# Side-chain swaps in a minibinder for a MarR family regulator

Our target was a MarR family transcriptional regulator from Paenibacillus, possibly just one domain of it. Its site was mostly helical, with hydrophobic side chains set among polar and charged ones.

The target sequence: MIKGANHISEQIHFVSILQKSYIQKQLSKIELNEIQARTINYILTHPGTIQRDLAQYLGKQDATITNILKNLEKGKYITRKITVGNERQKQLYLTEGGEKLAELIQNIFFDLEKVILSSLSNSEINNLMNGLKKVSHDLEQNT

The starting binder, 65 residues long: MTLLDKLANEFLKELPEEQKQEFIFHYLVILHGFRFLSGDRPFTEEEERRNLKFMVKTFKKKISQ

Computed backbone of the complex, before any changes:
């Protein structure tokens, strides 16, 4: 009763939290956490990256990244290659298995979209999308 | 319009009409995934080019099945 129908901003926030929880749960089903998924995605879009750049991107200390990379390498999702003349900075690449894992990670977002769309009629989808576009536009104008 | 949107529109123009709405859906869902996985950081132009390459590759796999 206290949370009536006019708490739109709280509802938008709550649904965003539920989406994050859904994604994290689906990642756990393929034995990943969010940081591992972000690591795979970064290497997907930055083949040949080095550990320092990855650590800076994720905002984590090198020791944390070392552990993540060891686990991903054990899973055969990544390889490390030595550039001739620069053994200290091994370059990171996805394996074929790592690329397939990146596709599995993206499939979680297709499943999320299916869940959301299955909850709504076509009319409700159109009204929701129009409303969200208007709100987004006005919020952008006021910031 | 982002570089990614621009590149996606160029690819969309080359698709048969019956595949365009399927690609648009594919693009938007994977874009959500990339934004989530990047922590909502703005993409560099190189990242946007690689994002589109992934979207096109996965879309072509999808329609060939």
């Amino acid at each position: 009763m206290i949370k009536g129908a006019n708490h739109i901003s709280e509802q938008i926030h709550f649904v965003s939290i539920l989406q994050k929880s859904y994604i994290q749960k689906q990642l756990s089903k393929i034995e990943l956490n969010e940081i591992q998924a972000r690591t795979i995605n970064y290497i997907l879009t930055h083949p040949g990256t080095i550990q320092r750049d990855l650590a800076q991107y994720l905002g984590k200390q090198d020791a944390t990244i070392t552990n993540i990379l060891k686990n991903l390498e054990k899973g055969k999702y990544i390889t490390r290659k030595i550039t001739v003349g620069n053994e200290r900075q091994k370059q990171l690449y996805l394996t074929e298995g790592g690329e397939k894992l990146a596709e599995l990670i993206q499939n979680i977002f297709f499943d999320l979209e299916k869940v959301i769309l299955s909850s709504l009629s076509n009319s409700e989808i159109n009204n929701l999308m129009n409303g969200l576009k208007k709100v987004s536009h006005d919020l952008e104008q006021n910031t | 319009m982002t570089l990614l949107d621009k590149l996606a529109n160029e690819f969309l123009k080359e698709l048969p009409e019956e595949q365009k709405q399927e690609f648009i859906f594919h693009y938007l869902v994977i874009l959500h995934g990339f934004r989530f996985l990047s922590g909502d950081r703005p993409f560099t132009e190189e990242e946007e080019r690689r994002n589109l390459k992934f979207m096109v590759k996965t879309f072509k796999k999808k329609i060939s099945q």

Every structure here was predicted, and every change in binding came from a model scoring those structures, with nothing measured. Each mutant was made from the best design so far, which we'll call the template, and compared with it. Swaps always refer to the binder.

## G39->V, R41->K, T58->S

In the binder's loop, G39 grazed target R38, while R41 lay against target Y57 and hydrogen-bonded to its backbone. On helix 3, T58 touched target E103.

Predicted affinity fell sharply. K41 kept arginine's contacts, V39 settled against target R38, and S58 lost touch. Perhaps the loop needed glycine's flexibility, but the swaps were not separated.

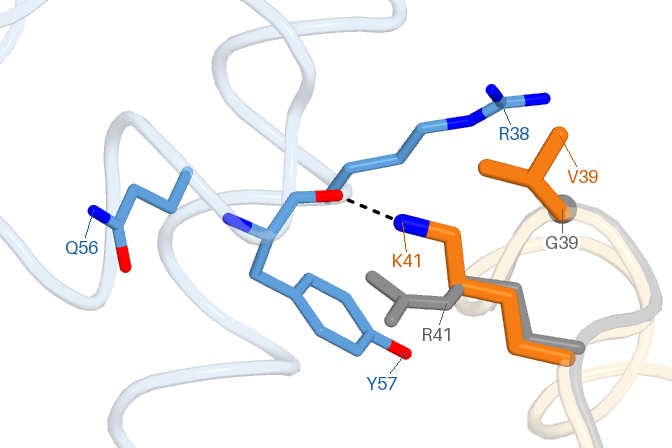
R41->K and G39->V, with old side chains gray, new ones orange, and target R38, Q56 and Y57 blue. In every panel, a dashed line is a polar contact in that particular model; the discussion ignores those that don't recur across predictions.

## E22->A, I30->S, E46->R, N51->I

Binder I30 rested on target F110, and N51 brushed target T45. Neither E22 nor E46 had a steady partner.

This mutant ranked better and became the template, carrying all four swaps forward. S30 made only faint contact, but I51 sat against target T45. Binder F34 gained target T45 and Q106, and binder L37 gained a backbone hydrogen bond to target Y57. The whole interface may have seated more closely.

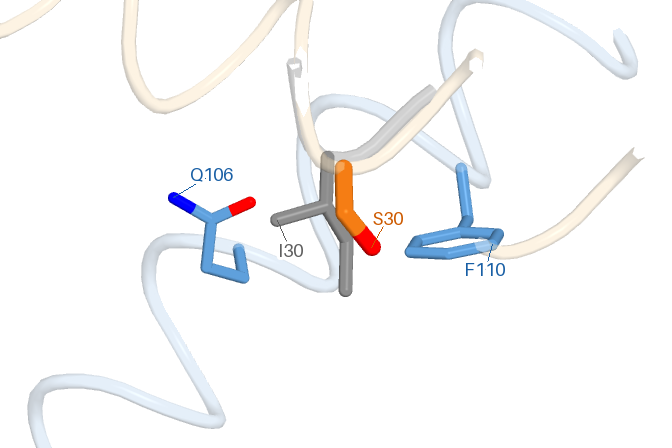
I30->S beside target Q106 and F110.

## F34->Y, F36->I, K62->M

Now consider two rings on helix 2. F34 touched target N41, L44, T45 and Q106, and F36 touched target K20, I23, E34 and F109. Farther along, K62 skimmed target F110.

The mutant was far inferior by the score. Y34 retained only target Q106, I36 only target F109, and M62 nothing steady. Lost packing at the ring positions was the likely cause.

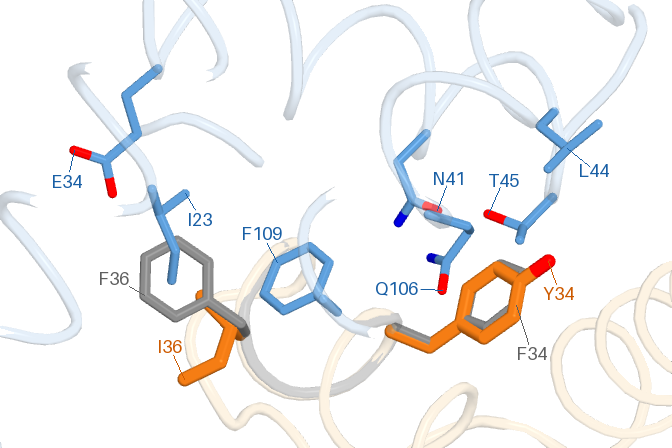
F34->Y and F36->I among target I23, N41, L44 and F109.

## R50->Q, K57->Y, K61->R

On helix 3, R50 lay along target T45 and P47, while K57 and K61 formed salt bridges with target E99 and E103, respectively.

Predicted affinity hardly moved, and the template stayed. Q50 and R61 preserved their positions' contacts. The bridge to target E99 vanished, suggesting that it was dispensable.

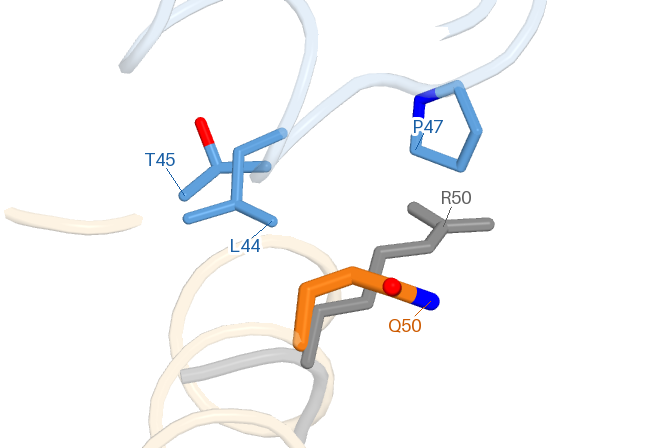
R50->Q near target L44, T45 and P47.

## H32->N, I51->L, K61->Y

Binder H32 leaned on target F109, I51 met target T45, and K61 paired with target E103.

The predicted effect was negative. L51 held its contact, but N32 scarcely reached target F109, and neutral Y61 could not form the salt bridge. Either loss might have mattered.

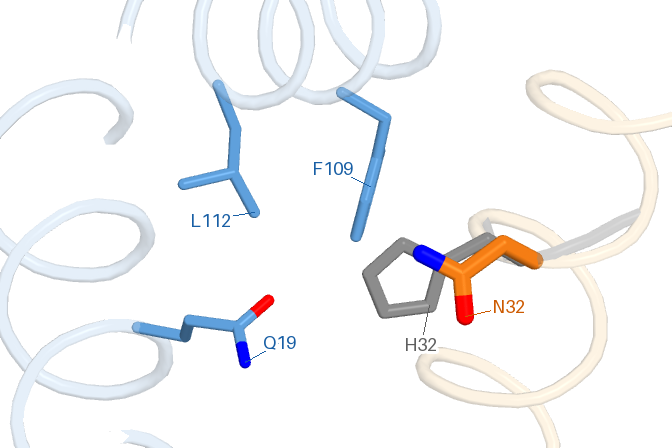
H32->N with target Q19, F109 and L112.

## L37->M, E47->Y, I51->L

Binder L37 nestled among target A37, N41, I105 and F109. E47 hydrogen-bonded to target H46, and I51 touched target T45.

This one ranked far worse. M37 gained packing with target R38 but lost target N41 and I105, Y47 lost the hydrogen bond, and L51 loosened. Flexible methionine may have fitted leucine's space poorly, though its contribution was not isolated.

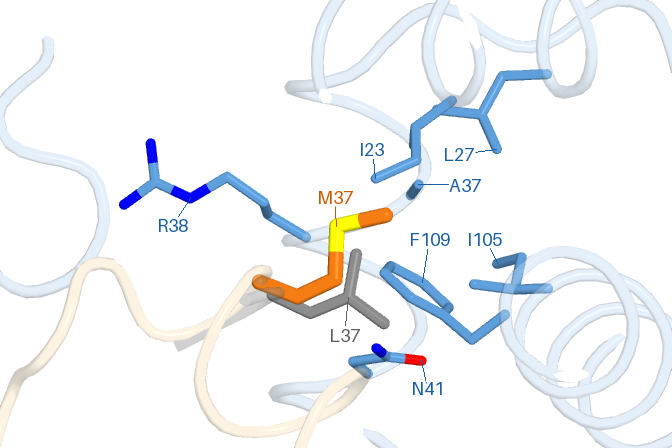
L37->M among target A37, R38, N41, I105 and F109.

## F25->R, H26->L, F36->D, R41->F

Binder F25 and H26 shared target F110, with F25 also reaching target E113. F36 covered target K20, I23, E34 and F109, and R41 held target Y57.

A large fall in predicted affinity followed. L26 kept its contact, but R25 nearly let go, F41 had no steady partner, and D36 retained only target F109. Aspartate probably suited neither the hydrophobic surface nor the acidic target E34.

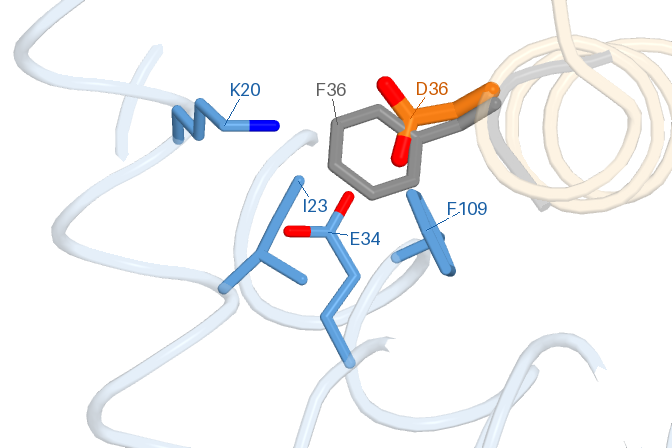
F36->D beside target K20, I23, E34 and F109.

## H32->F, S38->M, I51->Q

Here, S38 made a backbone hydrogen bond to target Y57, while H32 and I51 touched target F109 and T45, respectively.

The mutant was level with the template by the score and was not kept. F32 stayed on target F109, M38 traded the hydrogen bond for contact with target N41 and T45, and Q51 loosened. Gains and losses may have cancelled.

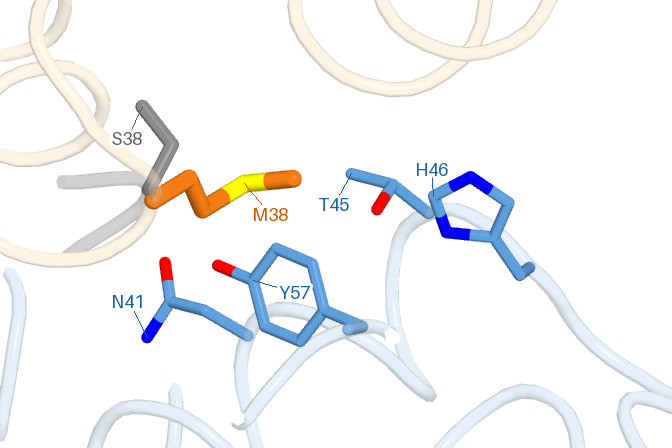
S38->M near target N41, T45, H46 and Y57.

## F25->Y, G33->A, I63->V

Binder F25 lay on target F110 and E113, G33 only grazed target Q106 and F109, and I63 had no steady contact.

The ranking was essentially unchanged, so the template stood. Y25 kept both partners, A33 met target F109, and V63 remained unengaged. Binder L37 lost target F109, possibly offsetting what the added methyl offered.

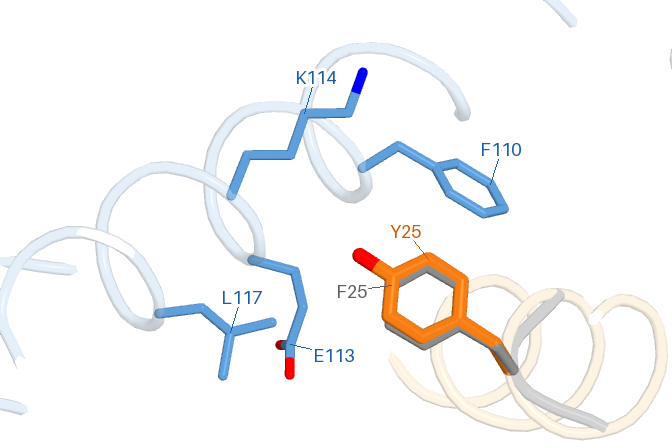
F25->Y with target F110, E113, K114 and L117.

## F36->I, G39->K, K61->Q

We return to F36, which spanned target K20, I23, E34 and F109. G39 had no steady partner, and K61 bridged to target E103.

Predicted affinity fell. I36 again kept only target F109, and Q61 lost the bridge. K39 formed a new one with target E34, but sat near the like charge of target R38. That pairing apparently could not repay the losses.

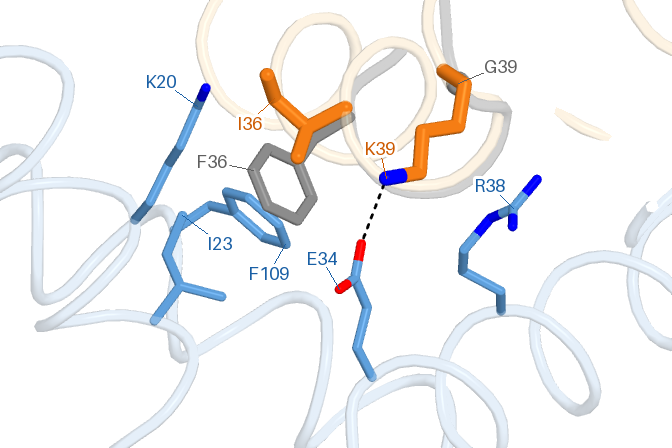
F36->I and G39->K near target I23, E34, R38 and F109.

## H32->F, F34->L, R41->H

Binder H32 touched target F109, F34 lay across target N41, L44, T45 and Q106, and R41 engaged target Y57.

By the score, this mutant was inferior. F32 kept its contact, but L34 merely brushed target N41, and H41 disengaged. Since F32 had been tolerated earlier, the other two swaps were likelier causes.

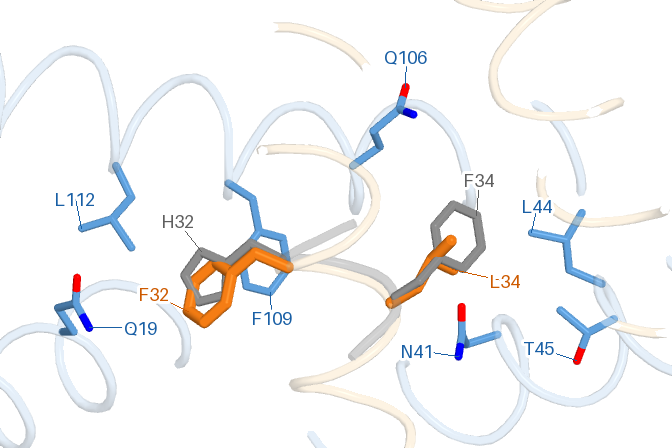
F34->L and H32->F among target N41, L44, T45 and F109.

## F25->N, S30->Y, F34->K

Binder F25 covered target F110 and E113, S30 skimmed target Q106 and F110, and F34 occupied the patch around target L44.

The predicted effect was strongly negative. Y30 gained firmer contacts and a backbone hydrogen bond to target Q106. But N25 lost both partners, and K34 offered only a hydrogen bond to target N41. New polar bonds seemed a poor exchange for two rings.

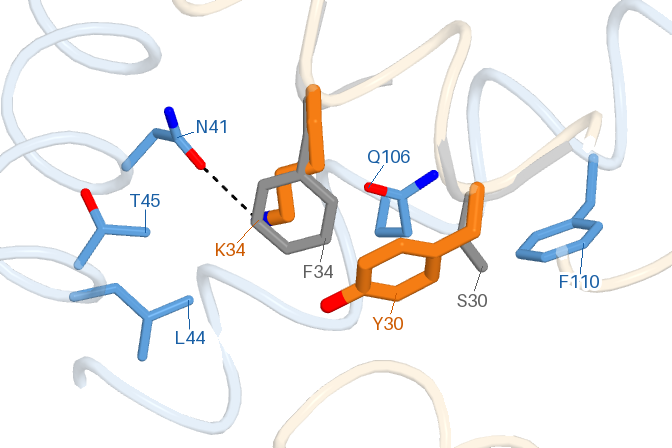
F34->K and S30->Y near target N41, L44, Q106 and F110.

## S38->N, E47->I, F54->I, K57->I

Binder F54 sat among target L44, A102, E103 and Q106. S38, E47 and K57 made polar links to target Y57, H46 and E99, respectively.

The mutant ranked worse. Those links disappeared, although I47 touched target T45 and H46, and I54 reached only target L44. Isoleucine was plausibly too small to stand in for the ring.

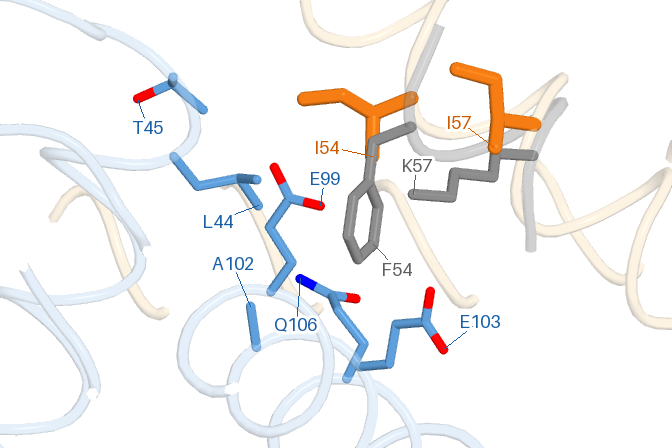
F54->I and K57->I beside target L44, E99, A102 and E103.

## D5->E, R50->N, I51->Q, K53->R

Binder R50 and I51 both touched target T45, with R50 extending to target P47. D5 and K53 lacked steady contacts.

The predicted effect was neutral, and nothing was carried forward. N50 hydrogen-bonded to the backbone of target T45, Q51 loosened, and binder R46 picked up target H46 and P47. This region seemed to accept several arrangements.

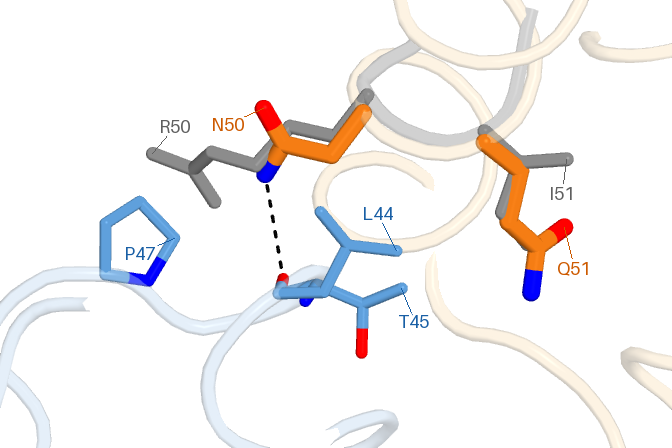
R50->N and I51->Q with target L44, T45 and P47.

## L37->H, S38->N, K61->L

Binder L37 filled the space by target A37, N41, I105 and F109. S38 hydrogen-bonded to target Y57, and K61 paired with target E103.

Predicted affinity fell steeply. The model could not place this binder reliably, so there were no new contacts to interpret. A polar histidine in largely hydrophobic surroundings was one possible reason.

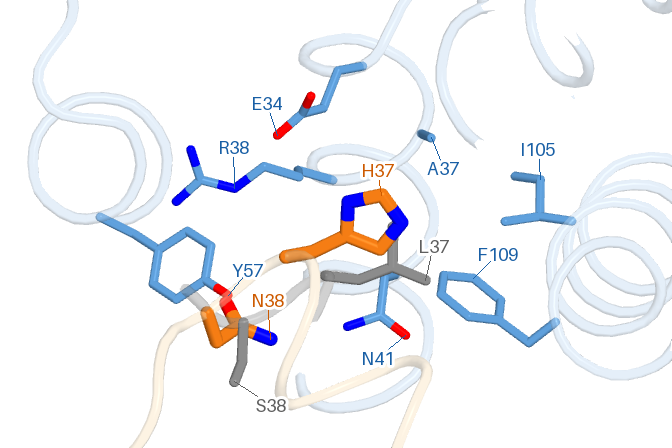
L37->H and S38->N, laid onto the template's pose, near target A37, N41, Y57 and I105.

## V29->T, L37->F, F54->W

Binder V29 touched target F109, F110 and E113. L37 sat by target A37 and I105, and F54 by target L44, A102, E103 and Q106.

This mutant ranked about the same, leaving the template in place. T29 kept its partners, F37 kept leucine's packing and added target L27 and R38, and W54 lost only target Q106. Both 37 and 54 appeared to have room for larger hydrophobic groups.

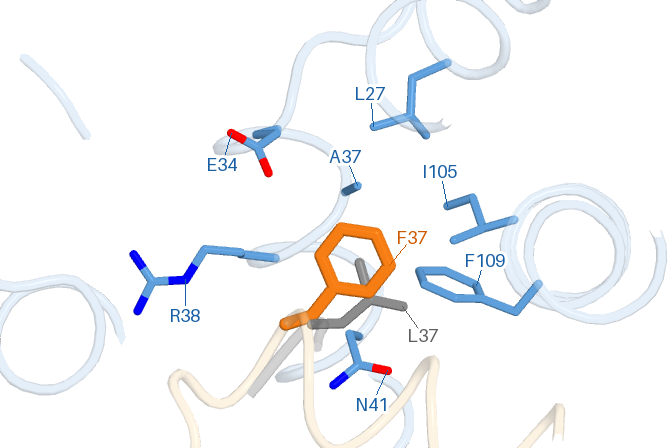
L37->F among target L27, A37, N41, I105 and F109.

## F34->L, F36->L, S38->G

Binder F34 covered the patch around target L44, F36 the one around target I23, and S38 bonded to target Y57.

The score placed this mutant far below the template. L34 kept only target N41, L36 only target I23 and F109, and G38 lost the hydrogen bond. Binder L37 shed contacts too. Hydrophobicity alone seemed insufficient without the rings' broad faces.

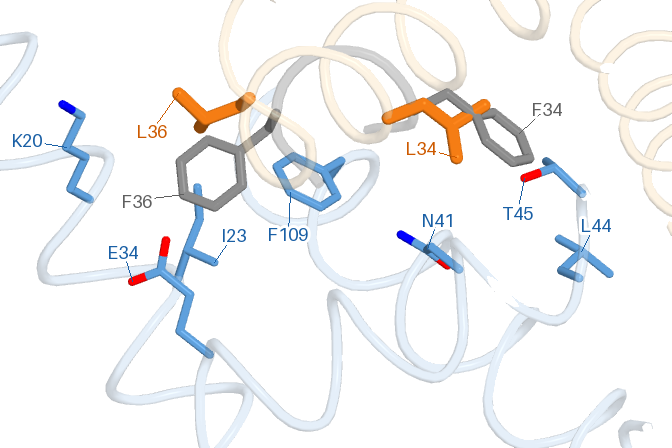
F36->L and F34->L near target I23, N41, L44 and F109.

## F25->Y, G33->M, D40->Y

Binder F25 rested on target F110 and E113, G33 hardly reached target Q106 and F109, and D40 had no steady partner.

Predicted affinity rose, and this mutant became the template. Y25 kept the same contacts and Y40 remained unengaged, while M33 reached target I105, Q106 and F109. Binder L37 gave up target I105 and F109, and binder S30 and T58 gained hydrogen bonds to target Q106. Methionine plausibly filled space that glycine, and earlier alanine, had left open, though no mutant tested it alone.

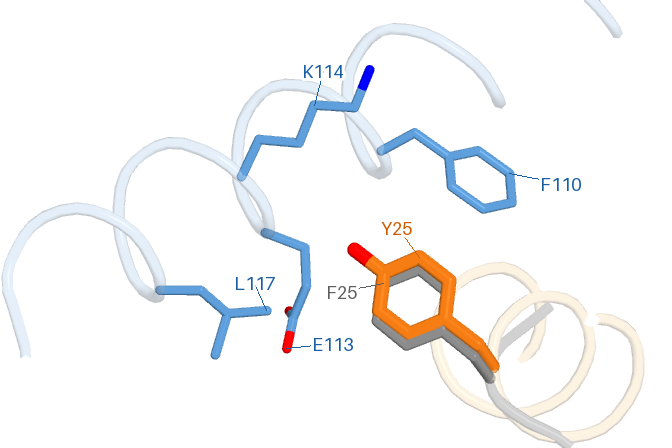
F25->Y beside target F110, E113, K114 and L117.

## V29->I, L37->I, F54->A, K61->L

In this template, V29 touched target F109, F110 and E113, and L37 touched target A37, R38 and N41. F54 spanned target L44, A102, E103 and Q106, and K61 bridged to target E103.

The mutant ranked much worse. I29 and I37 kept their partners, but A54 only grazed target L44, and L61 lost the salt bridge. That pointed to helix 3 as the likely source.

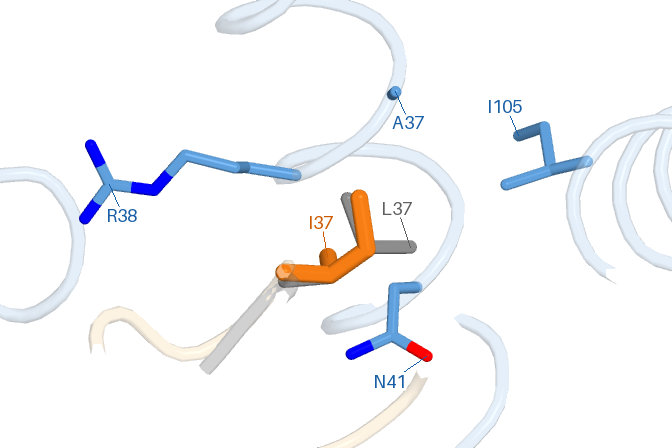
L37->I with target A37, R38, N41 and I105.

## The resulting design and what the target favored

The best design came from the F25->Y, G33->M, D40->Y mutant, which also carried E22->A, I30->S, E46->R and N51->I. It ranked far better than the start, with a confidently predicted interface.

Its sequence: MTLLDKLANEFLKELPEEQKQAFIYHYLVSLHMFRFLSGYRPFTEREERRILKFMVKTFKKKISQ

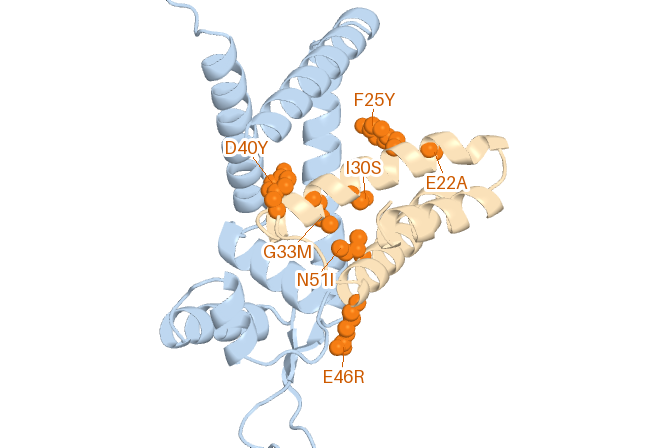
The whole final complex, with the target pale blue, the binder pale orange, and side chains that differ from the start as orange spheres.

So what did this target want? Swaps always came in groups, so the lessons are inferences. The predictions favored a hydrophobic face on binder helix 2: phenylalanine at 34 against target N41, L44 and T45, phenylalanine at 36 against target I23 and F109, and leucine or phenylalanine at 37. They also favored a ring at 25 over target F110, and methionine at 33 reaching target I105 and F109.

On binder helix 3, they favored a large aromatic at 54 and a positive charge at 61 facing target E103, while 50 and 57 seemed more forgiving. Binder R41 and E47, hydrogen-bonded to target Y57 and H46, appeared worth keeping, as did the loop's G39.

The changes to avoid, by these predictions, were replacing either phenylalanine at 34 or 36, shrinking 54, putting histidine or methionine at 37, and removing the charge at 61. New hydrogen bonds or salt bridges did not rescue mutants that had given up the rings at 34, 36 or 54.